The target was a cysteine-rich secretory protein family protein from Corynebacterium.

Target sequence: MFSLRTATKTLSITALTAALIATPAHAASAASCSDSNISDVVRLTNEYRATNGLSAVECDESMTRDSQKWADHMRKTGEFEHYNGGNFSENIDWRGGKATPNQVVNDWIESPGHRANMLDSDVSIIGVGWSQDPEKGTYAVQRFW

Starting binder: DPDENLVSLWADFKHDGRDYEALVVYYRGDPENAVVTAYNEDGRQVDLPSSLIRELIAYIASL

Structure prediction before any mutation:
Amino acid sequence: MFSLRTATKTLSITALTAALIATPAHAASAASCSDSNISDVVRLTNEYRATNGLSAVECDESMTRDSQKWADHMRKTGEFEHYNGGNFSENIDWRGGKATPNQVVNDWIESPGHRANMLDSDVSIIGVGWSQDPEKGTYAVQRFW
Amino acid sequence: DPDENLVSLWADFKHDGRDYEALVVYYRGDPENAVVTAYNEDGRQVDLPSSLIRELIAYIASL
Repeated sequence: MFSLRTATKTLSITALTAALIATPAHAASAASCSDSNISDVVRLTNEYRATNGLSAVECDESMTRDSQKWADHMRKTGEFEHYNGGNFSENIDWRGGKATPNQVVNDWIESPGHRANMLDSDVSIIGVGWSQDPEKGTYAVQRFW
Repeated sequence: DPDENLVSLWADFKHDGRDYEALVVYYRGDPENAVVTAYNEDGRQVDLPSSLIRELIAYIASL
């Protein structure tokens, strides 16, 4: 069994030993289908499906919240793995730095397995997670059911 | 940016009862041609069986 984690190029900045995250508690930042990056991934996915003769998938708020939790988990831990235990199909991506939805969706389109998930004619809903920061990069999750 | 297209992953795994970690580097979209550098528990570089390397690359390609 392999366990994967991203290898960031950031030099280990151990000067953060006493850094307390003093960010204001933005605890209500639950992901939503209306968040701009999530909305862009959904739009780009549906544009690609349309060019392939498929109907649009509908963004589901619950699946998006769960996809966001997984993206956040990967960003916080550095793990790069599929979620275990869901009945949905899943695409994940990681890019160093602050990636755009277009870059991430194009990564999936250019990968046969990921592309197949996007073009599955039997799915009708999509959930999206989008977790990024300057040091750990961008972790994206795309789920279909 | 040439670094933009490289993917670098650490893989942790157990083989024959021992722990290893391997650095896997490949161009985005081309994991089949990854370069794999493995280290044993002491941090020393070691060679792994070709079949194990192929399993690792296949796993990465499935993500």

All structures and all shifts in binding described here were predicted by computation, and none was checked by experiment.

The first mutant combined Glu4Ser, Ser8Pro and Trp10Leu, and the model rated it more likely to bind than the start. The backbones of binder Ser4 and Pro2 gained hydrogen bonds to target Arg95, and Pro2 settled against target Lys98 and Ala99. Pro8 kept the backbone bond to target Ala7 while adding packing against Ala7 and Trp94. Leu10 preserved the tryptophan's contacts, although binder Leu9 lost touch with target Phe80. A better seated binder N-terminus may explain the gain, and all three changes were carried forward as the running best.

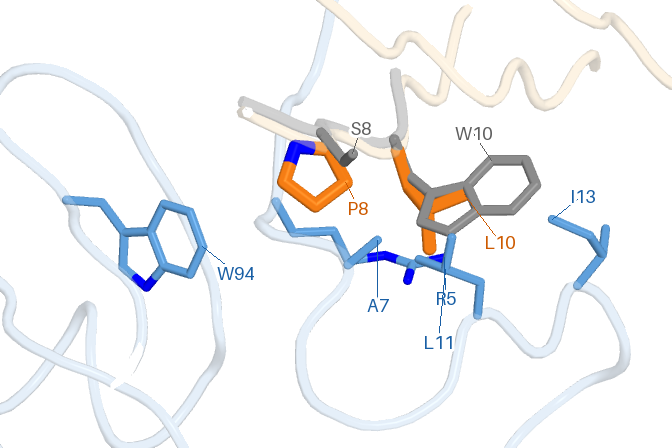
Trp10Leu and Ser8Pro, with old side chains gray, new ones orange, and target residues including Arg5, Ala7 and Trp94 blue. Here and below, any dashes link polar atoms that lie close in one sampled model; the discussion ignores those that don't recur across predictions.

Pro2Ile, Leu10Phe and Glu21Gln together made binding less likely in the model. Ile2 lost the proline's contacts with the target's Arg95 to Gln103 stretch, and neutral Gln21 gave up the salt bridge to target Arg5. Phe10 kept the leucine's contacts, so the other two changes seemed the likelier causes.

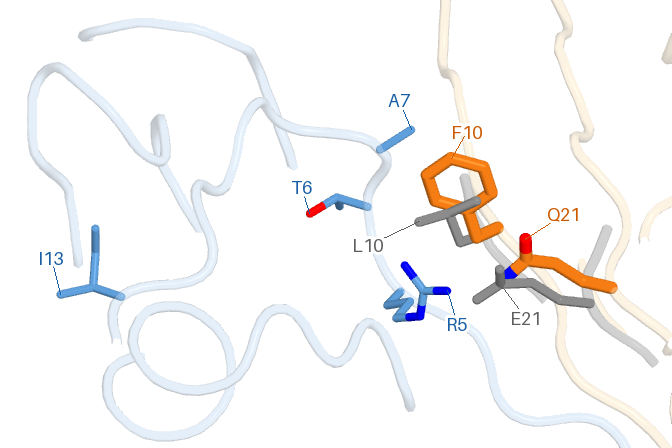
Leu10Phe and Glu21Gln beside target Arg5, Thr6 and Ala7.

With Pro8Ala, Arg28Glu and Leu56Ala, the binder was far less likely to bind, by the model, and could not be placed reliably. Binder Arg28 had formed salt bridges with target Asp93 and Asp107, which would probably repel a glutamate. The alanines also shortened side chains that had packed against target Trp94 and Phe2.

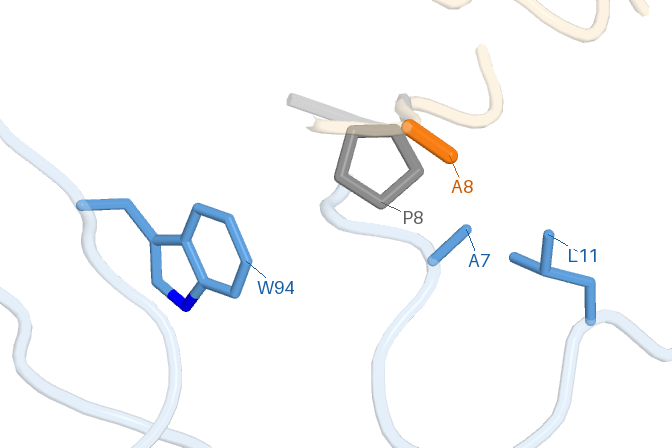
Pro8Ala, overlaid on the earlier pose, near target Ala7, Leu11 and Trp94.

Leu10Lys with Leu63Tyr made predicted binding much less likely, and no dependable complex emerged. Binder Leu10 had lain against target Arg5, an unwelcoming neighbor for another positive charge. Leu63 had packed against target Leu4 and Phe80, where a bulkier tyrosine may not have fitted.

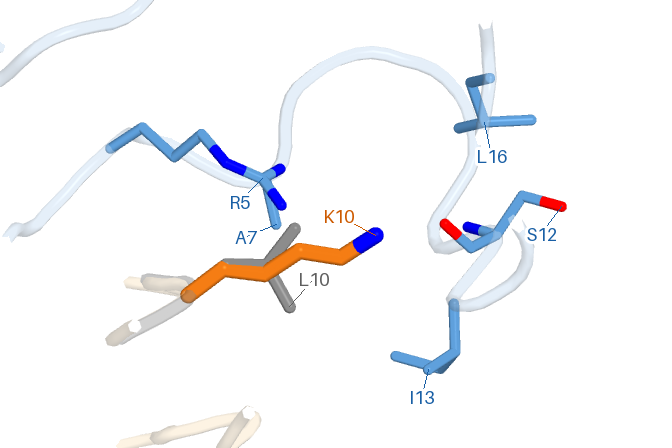
Leu10Lys, superposed on the earlier pose, with target Arg5, Ala7 and Ile13.

The model judged the mutant carrying Leu9Val, Asp12Asn and Tyr39Phe less likely to bind. Asn12 kept its backbone pairing with target Ser3, but offered target Arg5 only a hydrogen bond in place of a salt bridge. Val9 touched target Leu4 instead of Thr6, and Phe39 lost the tyrosine's contact with target Ile13. Any of these could have contributed.

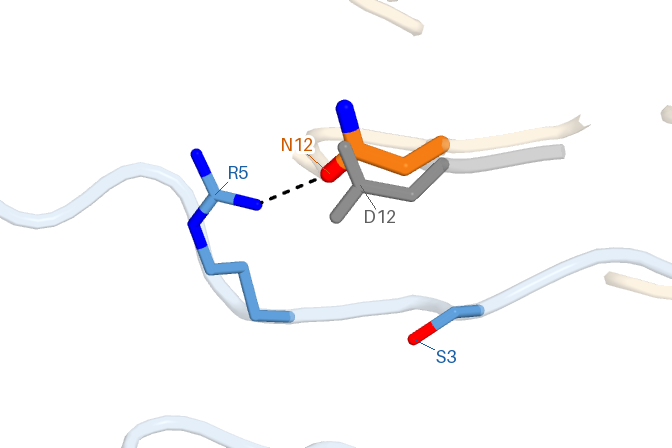
Asp12Asn next to target Ser3 and Arg5.

Next came Asp3Ala, Leu9His and Leu52Gln, a mutant predicted to be far less likely to bind. Its placement was uncertain, leaving only the old contacts as a guide. Binder Asp3 had hydrogen-bonded to target Gln103, which an alanine side chain cannot do, and the two leucines had covered target Thr6 and Phe2, a job probably ill suited to more polar residues.

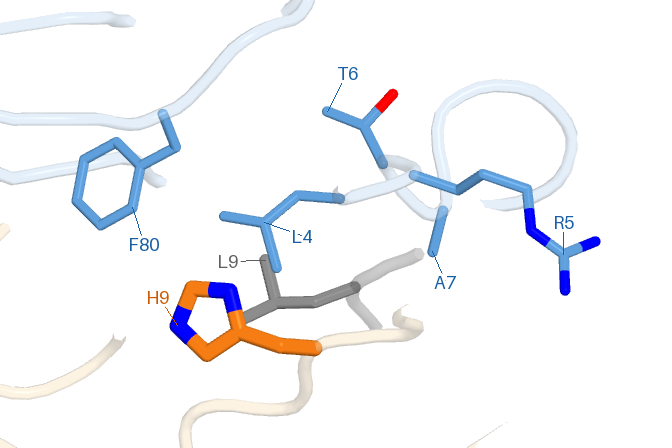
Leu9His among target Leu4, Thr6 and Phe80.

Pro8Ala, Leu9Met and Glu21Asn lowered the modelled likelihood of binding. Met9 reached target Leu4 and Phe80 as well as Thr6, but Ala8 lost the proline's packing against target Ala7 and Trp94, and Asn21 no longer engaged target Arg5. Whatever methionine added apparently did not cover those losses.

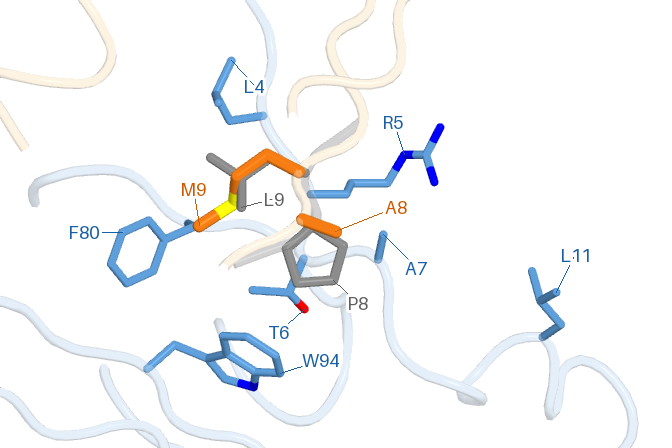
Leu9Met and Pro8Ala with target Leu4, Thr6, Ala7, Phe80 and Trp94.

Pairing Leu9Gln with Lys14Asp left the binder much less likely to bind, according to the model, which found no convincing arrangement for it. Binder Lys14 had only grazed target Met1, so the more obvious suspect was the polar amide replacing the leucine against target Thr6, though the charge reversal could also have mattered.

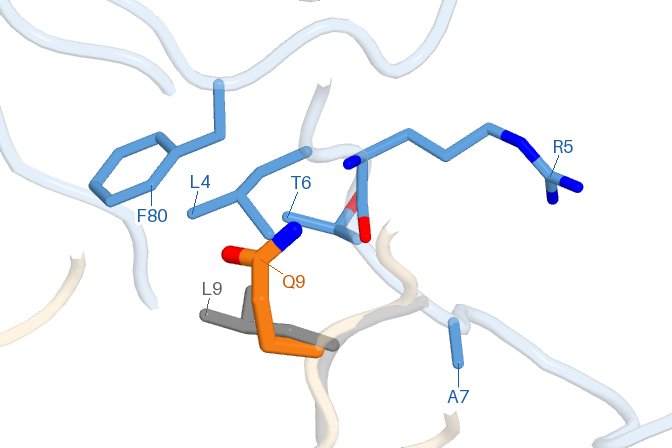
Leu9Gln, set on the earlier pose, near target Leu4, Thr6 and Phe80.

For Leu10Trp with Leu63Tyr, binding was computed to be far less likely, with no trustworthy pose. Tryptophan at binder position 10 had packed against target Arg5 and Ala7 in the starting design. Suspicion therefore fell on Tyr63, in the leucine's place beside target Leu4 and Phe80, although that change was not tested alone.

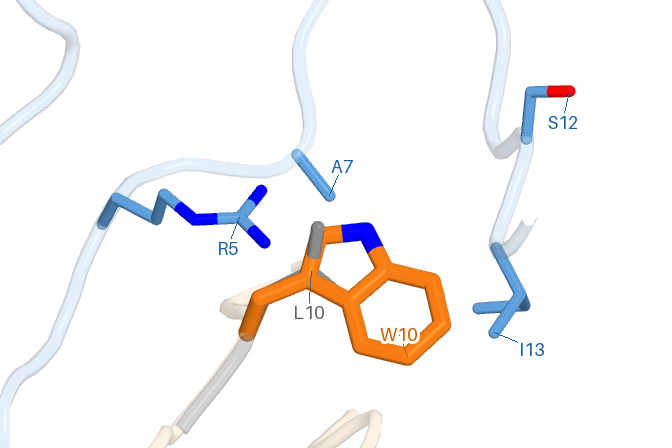
Leu10Trp, overlaid on the earlier pose, beside target Arg5, Ala7, Ser12 and Ile13.

Tyr27Asp with Asn40Asp made the binder far more likely to bind, by the model. Neither position held a steady contact with the target before or after, so direct contacts did not explain the result. Elsewhere, binder Leu9 regained target Phe80 and Leu63 gained packing against target Glu81 and His82, while Pro8's packing against target Ala7 and Leu63's bond to target His114 disappeared. The added negative charges may have acted indirectly, through the fold or longer-range electrostatics. Both changes were kept in the new running best.

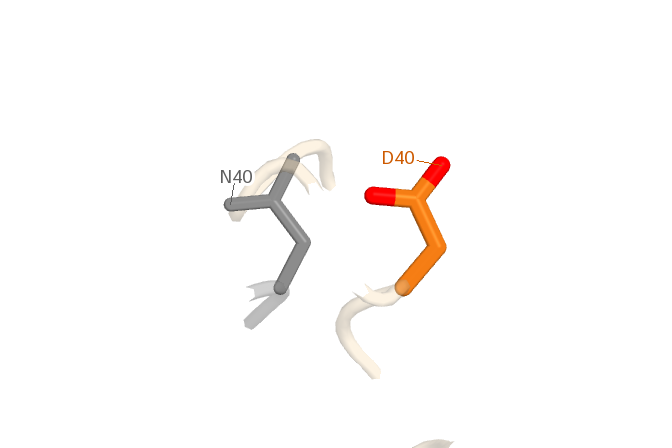
Asn40Asp, with no target residue near enough to be drawn.

Against that design, Pro8Gln with Leu9Lys was predicted to be much less likely to bind, and it could not be docked with confidence. Binder Pro8 had rested on target Trp94, and Leu9 on target Thr6 and Phe80. Flexible polar or charged side chains were probably poor partners for those largely nonpolar surfaces.

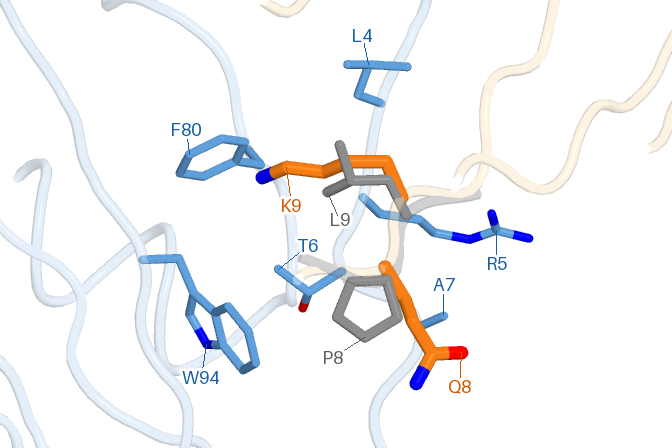
Pro8Gln and Leu9Lys, placed on the earlier pose, with target Thr6, Phe80 and Trp94.

The predicted chance of binding fell sharply with Ala11His and Arg28Ala, and no reliable complex was found. Alanine could not replace binder Arg28's salt bridges to target Asp93 and Asp107. Ala11 had sat just within reach of target Ser3 and Leu4, where histidine may have crowded the paired strands.

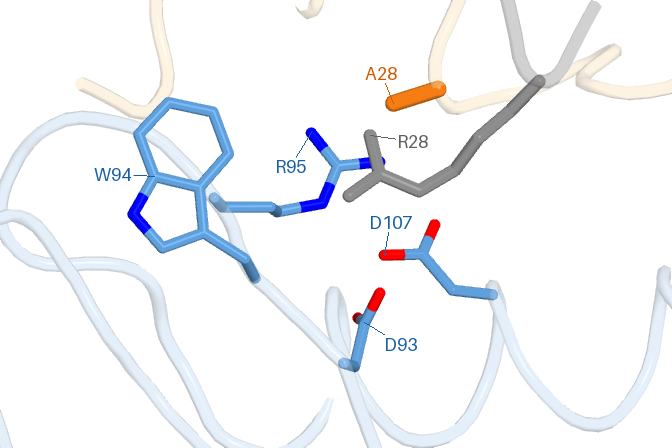
Arg28Ala, superposed on the earlier pose, facing target Asp93, Trp94, Arg95 and Asp107.

A mutant with Leu10Tyr, Phe13Ile and Tyr59Leu came out far less likely to bind in the model. Tyr10 and Ile13 kept their predecessors' partners. Leu59 still touched target Phe2 and Leu4 but lost the tyrosine's packing and hydrogen bond with target Glu81. Binder Ile60 and Leu63 also shed contacts, suggesting that the end of the helix had loosened.

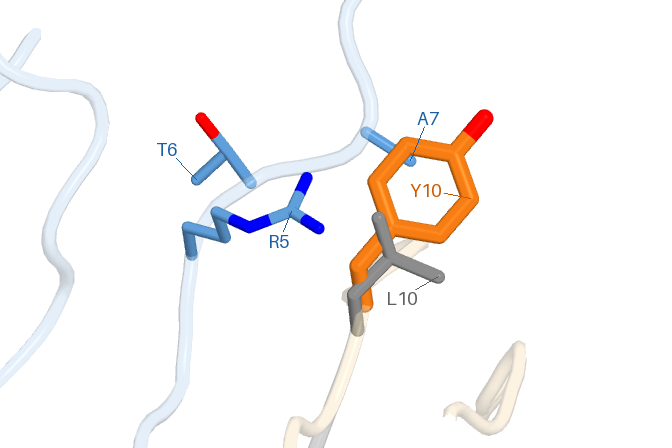
Leu10Tyr alongside target Arg5, Thr6 and Ala7.

Ala11Ile, Asp12Asn and Glu21Gln made binding much less likely, by the model, and left the binder's position unresolved. Binder Asp12 and Glu21 had both formed salt bridges with target Arg5, and this mutant neutralized the pair. Extra bulk at position 11, close to target Ser3 and Leu4, may have added to the cost.

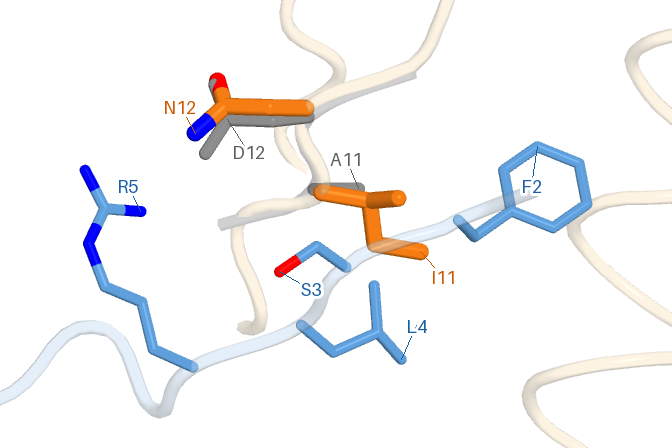
Asp12Asn and Ala11Ile, laid over the earlier pose, along target Phe2 to Arg5.

The model found Asp12Gln, Phe13Met and Tyr59Asp together far less likely to bind and gave no firm pose. The changes removed a charged partner of target Arg5 and two aromatic rings that had packed against target Phe2. Asp59 would also have brought a negative charge toward target Glu81.

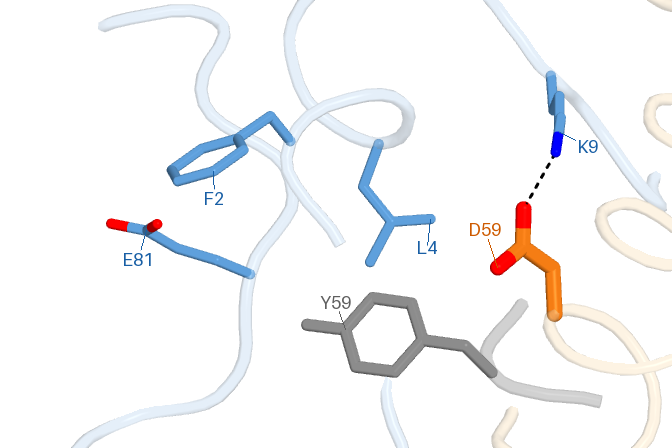
Tyr59Asp near target Phe2, Leu4, Lys9 and Glu81.

With Asp3Thr and Leu9Ile, predicted binding became much less likely. Thr3 touched target Gly96 instead of hydrogen-bonding to Gln103, and Ile9 kept target Phe80 but traded Thr6 for Leu4. Binder Pro2 and Ile60 lost their packing against target Gly96 and Leu4, respectively. Valine had made the same trade at position 9, hinting that beta-branched side chains sat differently there, but the two changes could not be separated.

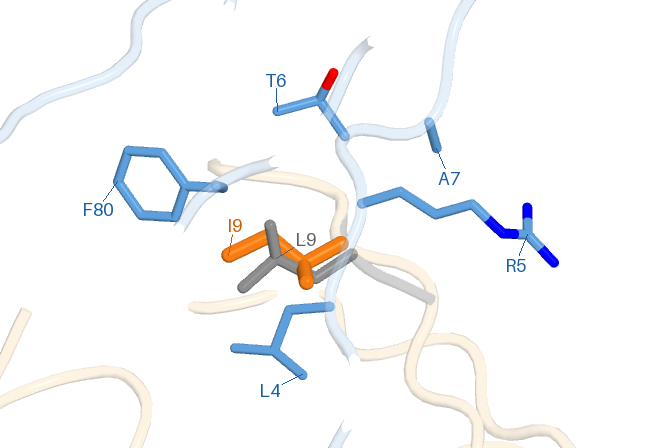
Leu9Ile among target Leu4, Thr6 and Phe80.

The best design overall carried Glu4Ser, Ser8Pro, Trp10Leu, Tyr27Asp and Asn40Asp. By the model, it was far more likely to bind than the start, and its interface was predicted with confidence.

Final binder: DPDSNLVPLLADFKHDGRDYEALVVYDRGDPENAVVTAYDEDGRQVDLPSSLIRELIAYIASL

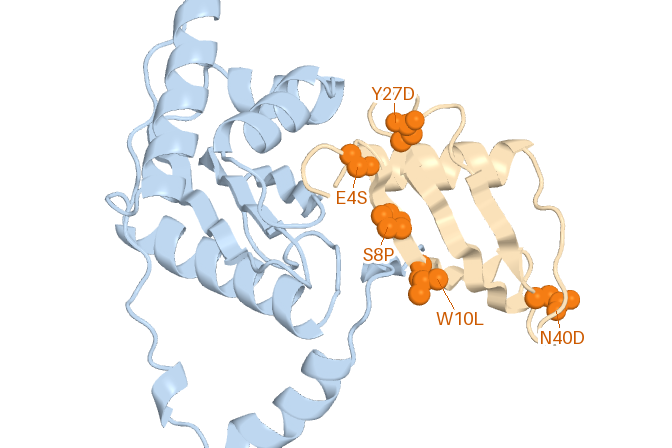
The final complex, with the target pale blue, the binder pale orange and the side chains that differ from the start as orange spheres.

The predictions favored a binder strand pairing with target Ser3, Arg5 and Ala7, with Pro8 against target Trp94, Leu9 against target Thr6 and Phe80, and an uncharged residue such as leucine at position 10. They favored complementary charges, with binder Asp12 and Glu21 around target Arg5, and binder Arg28 meeting target Asp93 and Asp107. Binder Phe13, Leu52, Leu56, Tyr59 and Ile60 supplied a hydrophobic cover for target Phe2 and Leu4, with Tyr59 also bonding to target Glu81. At the binder's ends, Pro2 to Ser4 held the target's Arg95 to Gln103 region and Leu63 lay against target Phe80 to His82. Aspartates at 27 and 40 were favored as a pair, despite making no steady target contact.

Because every mutant carried several changes, the preferences at single positions remain inferences. With that caution, the predictions argued against polar or beta-branched residues at binder position 9, bulk at 11, tyrosine at 63, replacing Tyr59, and removing any of the salt bridges.